# Mutating a minibinder against thioredoxin

The target is thioredoxin from Lactobacillaceae: MIEPVDKTTFATVADGTALTVVDFWADWCGPCKMQEPVLEALDELYDGQVKFASLDVDQHQEIAQQFEIMSIPALVIFKNGQPAEKVVGFHPQAALKKYLDQKLAEVKPA

The starting design is a 69-residue minibinder: RISKKELKELLKEYKGDFEVFREYRDKKGIIEIANIDSEDYDDYDIALQTALNALEYANDDGYYYFKKQ

In silico complex, binder last:
Amino acid sequence: MIEPVDKTTFATVADGTALTVVDFWADWCGPCKMQEPVLEALDELYDGQVKFASLDVDQHQEIAQQFEIMSIPALVIFKNGQPAEKVVGFHPQAALKKYLDQKLAEVKPA
Amino acid sequence: RISKKELKELLKEYKGDFEVFREYRDKKGIIEIANIDSEDYDDYDIALQTALNALEYANDDGYYYFKKQ
Repeated sequence: MIEPVDKTTFATVADGTALTVVDFWADWCGPCKMQEPVLEALDELYDGQVKFASLDVDQHQEIAQQFEIMSIPALVIFKNGQPAEKVVGFHPQAALKKYLDQKLAEVKPA
Repeated sequence: RISKKELKELLKEYKGDFEVFREYRDKKGIIEIANIDSEDYDDYDIALQTALNALEYANDDGYYYFKKQ
């Protein structure tokens, strides 16, 4: 289950996991709505190996500005608690799984 | 490897399967990525719109790649 975050919970969103994905979305964004079920399926598939969260850019404009989110949907990828990558646009499950598998390989401890 | 302008023109004209890749490292060190392979999408028009939308706000200084498939 993808947890929505606000200003308070965003500060710790990547704590405790090697790989965290935050989905930036808005109600007016059609492609964002297509992205949500893809992320729900991936959340179940990874079973805690990747943490998934969501952020409404209309309610949290300061956070969206902090990450320079200019187009949605966008995923901000945290590697070992640090923001590392932004993935822009709608991506189907097969594409994101391939991407996230590579990111997991990058963050696994030696 | 191509310019952003050339890529937008190619996407408007090309009607077959494609792969578009875009990468830009911002001043904070965060890497902005879009990798759209039309064969990964069930709906070609969604793949095409995703690629065009990814370019709409893209920084001109980024790395851009287009591949006909």

The binder's second strand lies alongside a target strand, with binder Ile31 and Ile33 making backbone hydrogen bonds to target Ala84, Lys86 and Val88. Binder Tyr41, Ile46 and Thr50 gather around target Phe90 in the following loop. Elsewhere, binder Lys28 reaches target Gln66, and binder Tyr57 rests against target Met70 and Ser71.

Each candidate is built from, and compared with, the best design so far, called the parent. All structures and outcomes here are computed predictions, not measurements.

## Candidate 1: p.Ile30Phe+p.Ile31Asn+p.Glu32Asp+p.Tyr57Met

Under these four mutations, predicted affinity moves downward. Three alter consecutive residues of the pairing strand, and the fourth removes the ring lying against target Met70 and Ser71. Asparagine and aspartate are poor strand formers, which may matter, but the candidate cannot be placed reliably on the target.

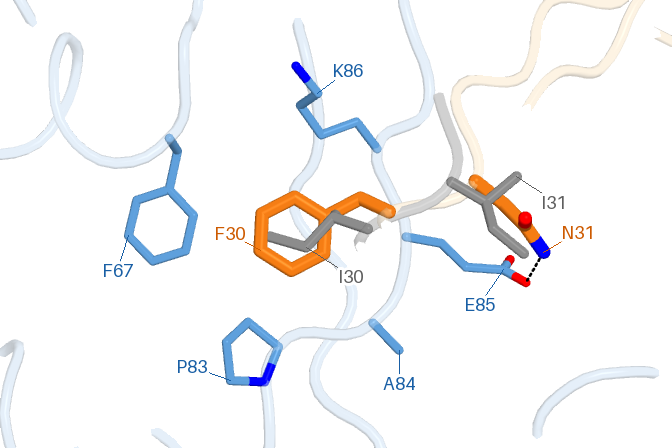
Binder p.Ile30Phe+p.Ile31Asn near target Phe67 and Pro83 to Lys86, with old side chains gray, new ones orange and target residues blue. The close-ups each come from a single predicted structure, whose polar contacts are dashed; the discussion ignores those that don't recur across predictions.

## Candidate 2: p.Lys28Ser+p.Asp40Met+p.Tyr41Val+p.Tyr57Ile

In this variant, the modelled interaction is greatly weakened. The parent's loop residue Tyr41 touches target Phe90 and Pro92 and hydrogen-bonds to the Phe90 backbone. Valine has neither ring nor hydroxyl, a plausible cost, although four mutations and an uncertain binding geometry leave the cause open.

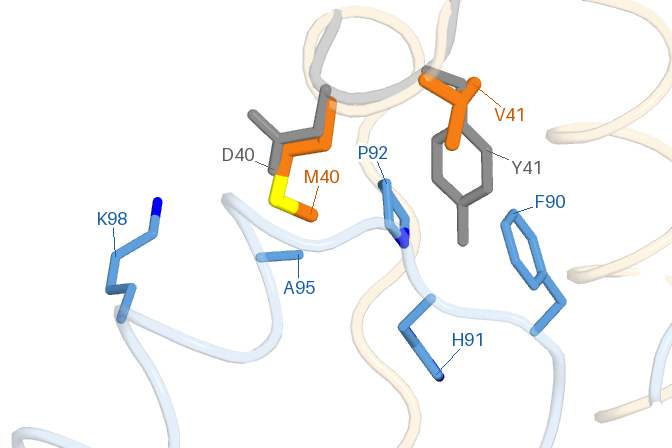
Binder p.Asp40Met+p.Tyr41Val, overlaid on the parent's pose, beside target Phe90, Pro92 and Ala95.

## Candidate 3: p.Ile33Ala+p.Asn35Tyr+p.Tyr41Gln+p.Tyr57Ala

With these mutations, the binder is predicted to bind far more loosely. Alanine shortens binder Ile33, which lay against target Glu85, and both interface tyrosines go. The new tyrosine occupies a strand position that only grazed target His91. Lost packing is a reasonable guess, with no dependable model to confirm it.

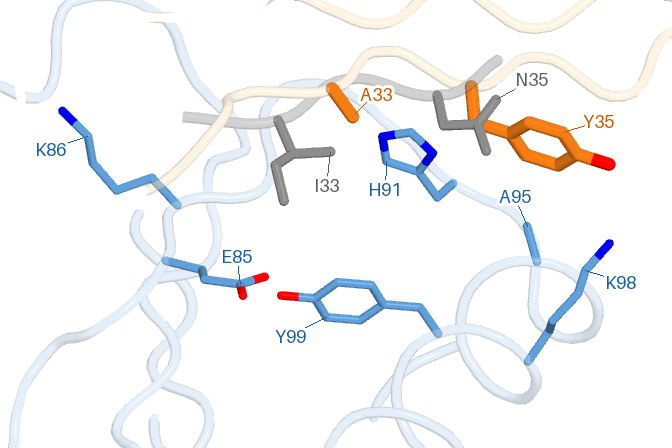
Binder p.Ile33Ala+p.Asn35Tyr, overlaid on the parent's pose, near target Glu85, His91 and Tyr99.

## Candidate 4: p.Ile30Phe+p.Ile33Phe

The computed effect of this pair is unfavorable for binding. Both isoleucines sit against the target strand in the parent. The new contacts are unresolved, but phenylalanine keeps the hydrophobic character, suggesting that size or shape matters at one or both positions.

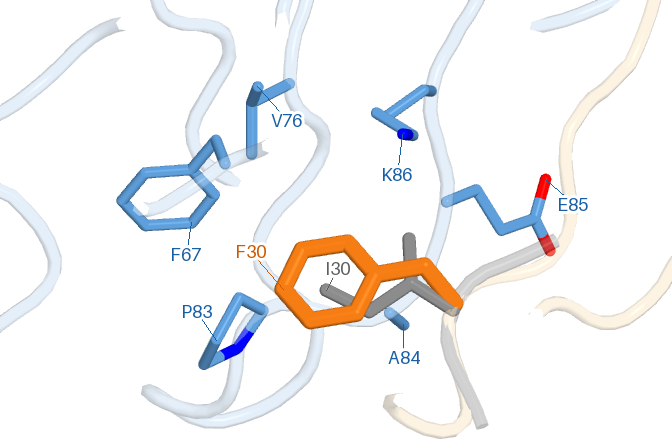
Binder p.Ile30Phe among target Phe67, Val76 and Pro83 to Lys86.

## Candidate 5: p.Glu32Leu+p.Ile33Val

With these two strand mutations, predicted binding goes down. Leucine removes a negative charge beside target Lys86, while valine trims the side chain touching target Glu85. Either could be responsible, and no trustworthy pose emerges to distinguish them.

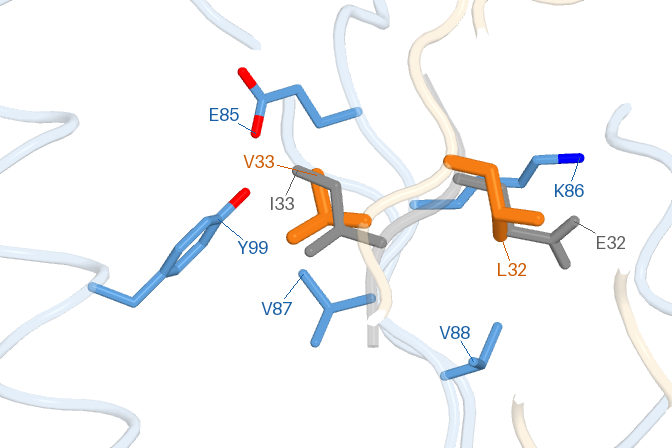
Binder p.Glu32Leu+p.Ile33Val beside target Glu85 to Val88 and Tyr99.

## Candidate 6: p.Lys28Asn+p.Ile30Trp+p.Asp40Ile+p.Ile46Val

This form is expected to grip the target much less tightly. It puts a bulky tryptophan on the pairing strand, shortens the helix residue touching target Met34 and Phe90, and changes loop residues that met target Gln66 and Ala95. Its placement is too uncertain to single out a cause.

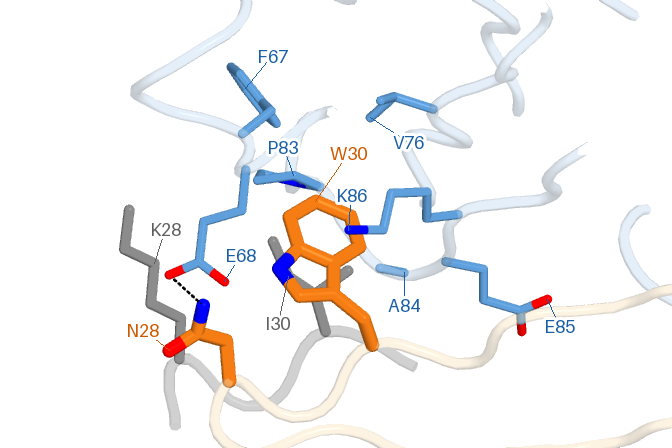
Binder p.Lys28Asn+p.Ile30Trp near target Phe67, Glu68 and Pro83.

## Candidate 7: p.Phe21Lys+p.Ile31Thr+p.Ala54Val+p.Tyr57Asp

Under these mutations, predicted affinity moves sharply upward. On the binder's second helix, Val54 settles against target Val88, which alanine hardly reached. Binder Asp57 gives up tyrosine's contact with target Met70 but hydrogen-bonds to target Ser71, a natural partner for a carboxylate.

Binder Thr31 keeps the backbone pairing, and Lys21, on the first strand, has no stable target contact, like the phenylalanine before it. Binder Glu32 also gains a salt bridge to target Lys86, while binder Ile30 leaves target Ala84. No mutation can take sole credit, and all four carry forward as the new parent.

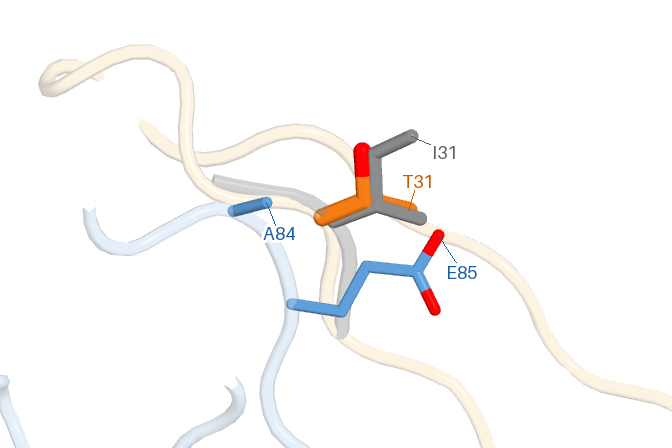
Binder p.Ile31Thr beside target Ala84 and Glu85.

## Candidate 8: p.Ile36His+p.Asp37Glu+p.Ile46Pro+p.Val54Ala

In this variant, the predicted interaction is much weaker. Binder strand residues Ile36 and Asp37 had little or no target contact. Proline, however, may distort the helix beside target Met34 and Phe90, and alanine probably surrenders the packing against target Val88. Without a reliable complex, both remain inferences.

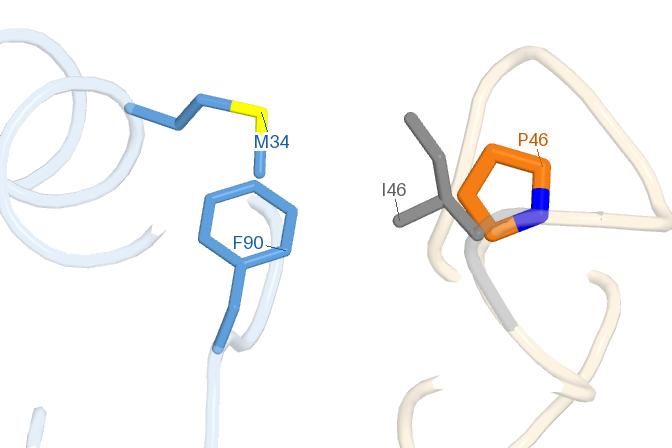
Binder p.Ile46Pro, overlaid on the parent's pose, beside target Met34 and Phe90.

## Candidate 9: p.Ile30Tyr+p.Ile33Glu

With this pair, the binder is modelled as binding far more loosely. Binder Tyr30 still touches target Phe67 and Pro83 but loses Glu85 and Lys86. Binder Glu33 keeps its backbone bonds, yet places a negative charge near target Glu85, where isoleucine packed. Repulsion and poorer packing probably both contribute.

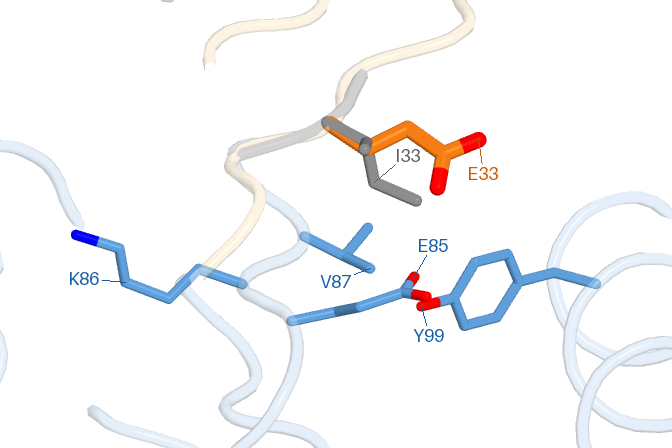
Binder p.Ile33Glu among target Glu85, Lys86, Val87 and Tyr99.

## Candidate 10: p.Asp37Asn+p.Tyr41Trp

The predicted effect of these mutations is unfavorable. Binder position 37 has no lasting target contact either way. Binder Trp41 still covers target Phe90 and Pro92 but lacks tyrosine's hydrogen bond, and binder Ile46 loses touch with Phe90. A new backbone hydrogen bond from binder Asn35 to target His91 apparently fails to compensate.

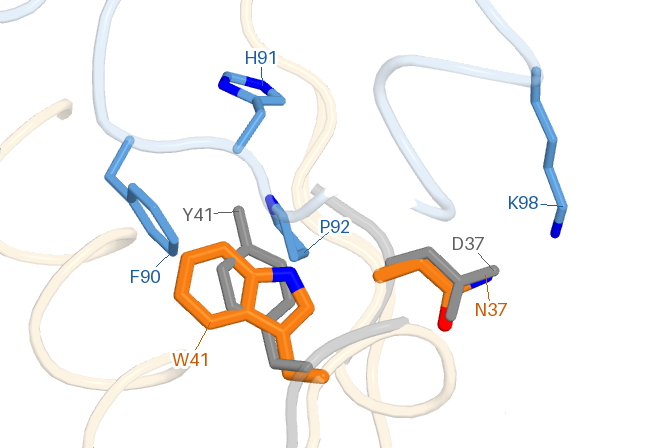
Binder p.Asp37Asn+p.Tyr41Trp near target Phe90, His91, Pro92 and Lys98.

## Candidate 11: p.Ile30Trp+p.Glu32Asp

With these strand mutations, computed binding goes down steeply. Binder Trp30 gains contact with target Ala84 and a hydrogen bond to the target Pro83 backbone, but abandons Glu85 and Lys86. Binder Asp32 retains the salt bridge to target Lys86. The shifted packing or the shorter acid may outweigh the added bond.

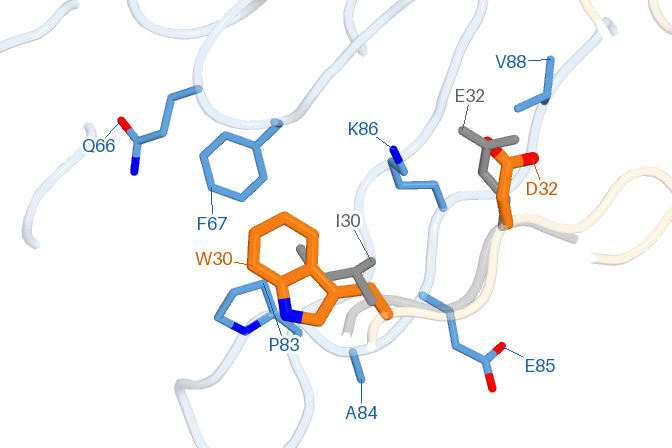
Binder p.Ile30Trp+p.Glu32Asp beside target Phe67, Pro83, Ala84 and Lys86.

## Candidate 12: p.Ile30Trp+p.Thr31Tyr+p.Tyr41Met+p.Ile46Lys

This form is predicted to grip much less tightly. Two large rings enter the pairing strand, while the binder's cluster around target Phe90 loses its tyrosine and takes on a charge. Both regions may suffer, though the model settles on no clear arrangement.

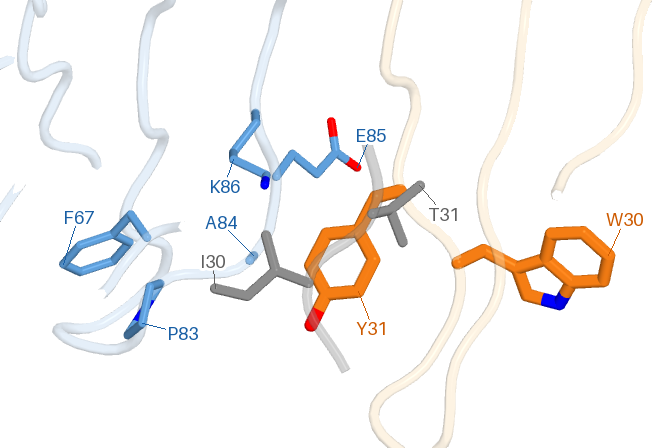
Binder p.Ile30Trp+p.Thr31Tyr, overlaid on the parent's pose, near target Phe67 and Pro83 to Lys86.

## Candidate 13: p.Lys28His+p.Val54Arg

Under this pair, modelled affinity moves far downward. Binder His28 trades a hydrogen bond to the target Gln66 backbone for one to Glu68. Binder Arg54 leaves target Val88 and bonds to the Phe90 backbone, while binder Tyr41 loses its own bond there, perhaps displaced.

Binder Glu32 also loses its salt bridge to target Lys86. Binder Asp37 and Asp40 pick up target Lys98 and Ala94 respectively, but these contacts seem a poor exchange.

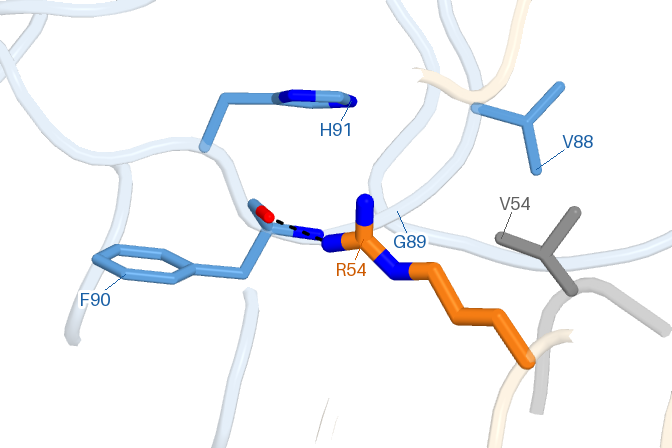
Binder p.Val54Arg beside target Val88 to His91.

## Candidate 14: p.Asp26Leu+p.Ile46Tyr+p.Thr50Asn+p.Val54Ala

In this variant, the computed interaction is greatly weakened. Leucine removes a first-strand charge that sat awkwardly near target Glu68 but also paired with target Lys86. The other mutations reshape the helix face covering target Met34 and Val88 to Phe90. That fit may be spoiled, although the new contacts cannot be established.

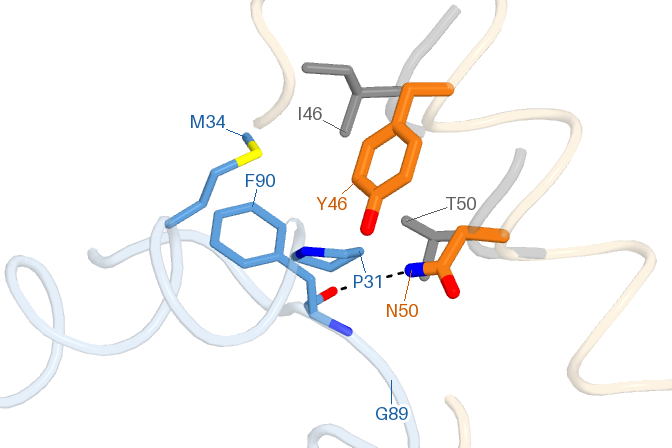
Binder p.Ile46Tyr+p.Thr50Asn near target Pro31, Met34, Gly89 and Phe90.

## Candidate 15: p.Ile33Leu+p.Tyr41Arg

With these mutations, the binder is expected to bind far more loosely. Leucine lacks the branching near the backbone that suits isoleucine to the pairing strand, and arginine replaces the ring against target Phe90 and Pro92 with a flexible, charged chain. Either might hurt, but the binding mode is uncertain.

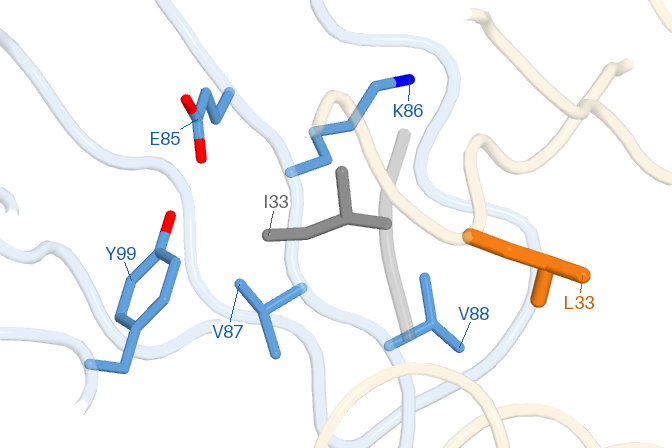
Binder p.Ile33Leu beside target Glu85 to Val88 and Tyr99.

## Candidate 16: p.Arg1Met+p.Lys28Asn

The predicted effect of this pair is favorable for binding. In the binder's loop, Asn28 hydrogen-bonds to the target Gln66 backbone just as lysine did, and the terminal residue makes no steady contact before or after. Two positive side chains go, but the contacts do not explain the gain. Both mutations carry forward into the new parent.

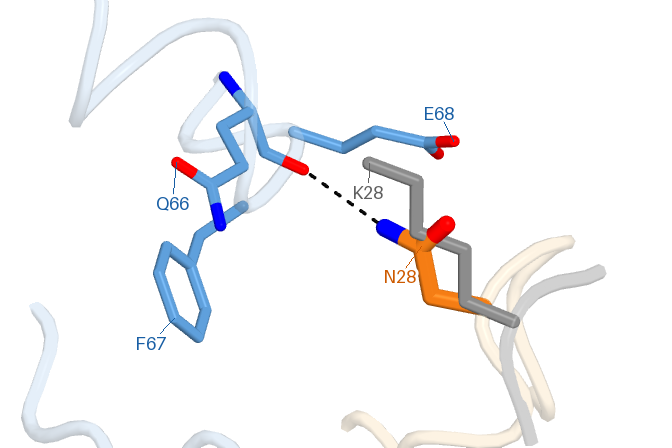
Binder p.Lys28Asn beside target Gln66, Phe67 and Glu68.

## Candidate 17: p.Lys27Gln+p.Glu32Asp+p.Ile36Leu+p.Ile46Phe

With these four mutations, predicted binding goes down a long way. Binder Gln27, Leu36 and Phe46 keep their predecessors' partners. Binder Asp32 holds the salt bridge to target Lys86 but no longer reaches Val88, and binder Thr50 loses target Gly89, possibly because the nearby Phe46 ring nudges the helix. These modest changes only partly explain so large a drop.

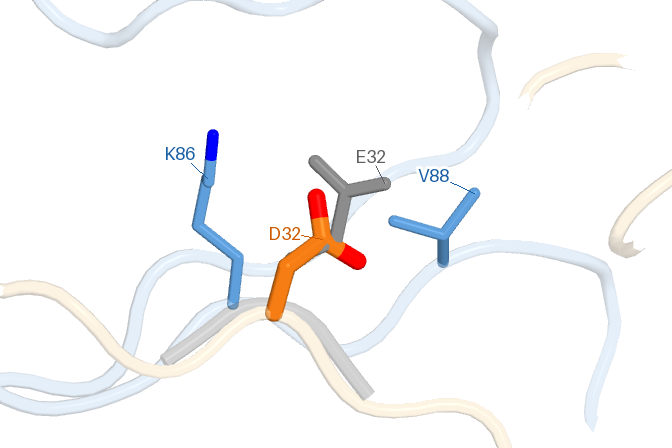
Binder p.Glu32Asp beside target Lys86 and Val88.

## Candidate 18: p.Lys27Arg+p.Asn28Ala+p.Thr31Ile+p.Ile46Thr

This form is predicted to grip about as tightly as the parent. Binder Arg27 turns a loop contact with target Glu68 into a salt bridge, and binder Ile31 preserves the strand pairing. Meanwhile, binder Ala28, Thr46 and Glu32 lose, respectively, the bond to target Gln66 and packing against target Met34 and Lys86. Gains and losses may cancel, and the parent stays.

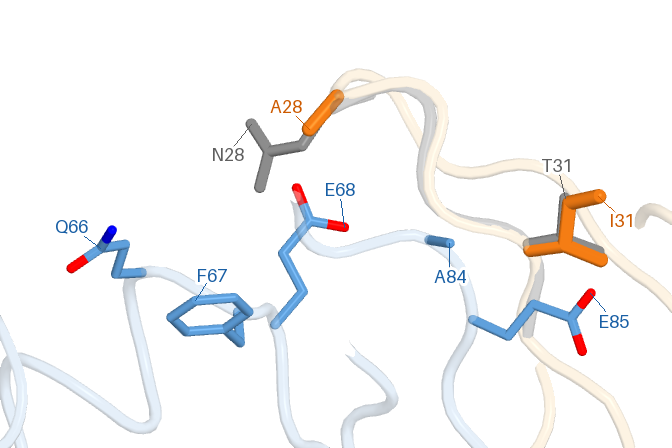
Binder p.Asn28Ala+p.Thr31Ile near target Gln66, Glu68, Ala84 and Glu85.

## The resulting design

The best design is candidate 16, which carries p.Arg1Met+p.Phe21Lys+p.Lys28Asn+p.Ile31Thr+p.Ala54Val+p.Tyr57Asp and is predicted to bind far better than the start.

Its sequence is: MISKKELKELLKEYKGDFEVKREYRDKNGITEIANIDSEDYDDYDIALQTALNVLEDANDDGYYYFKKQ

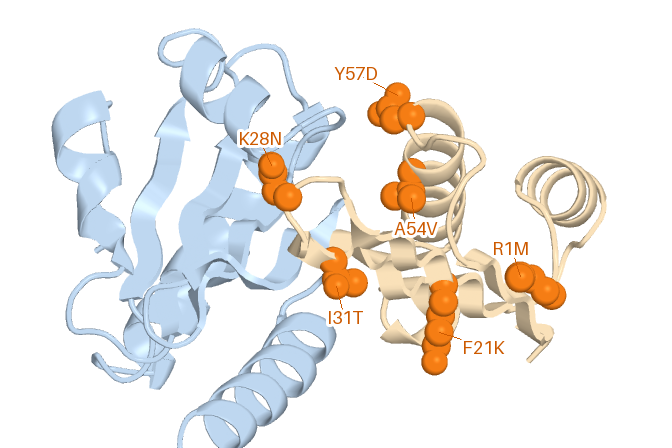
The final complex, with the target pale blue, the binder pale orange and side chains that differ from the start as orange spheres.

## What this target wants from a binder

The predictions favor a binder strand paired with target Ala84, Lys86 and Val88. On it, they prefer isoleucine at position 30, against target Phe67 and Pro83, and at 33, which finishes against target Val87 and Tyr99. Binder position 31 pairs through its backbone as either threonine or isoleucine, while glutamate at 32 complements target Lys86.

Around target Phe90, they favor binder Tyr41, with both ring and hydroxyl, and compact, branched residues at 46 and 50. The best design adds binder Val54 against target Val88, and short polar side chains at 57 and 28 that hydrogen-bond to target Ser71 and Gln66.

On the binder, the predictions discourage aromatic rings at 30 or 46, aspartate at 32, an acid at 33, arginine at 54 and replacing Tyr41. Every candidate combines mutations, so each of these preferences is an inference.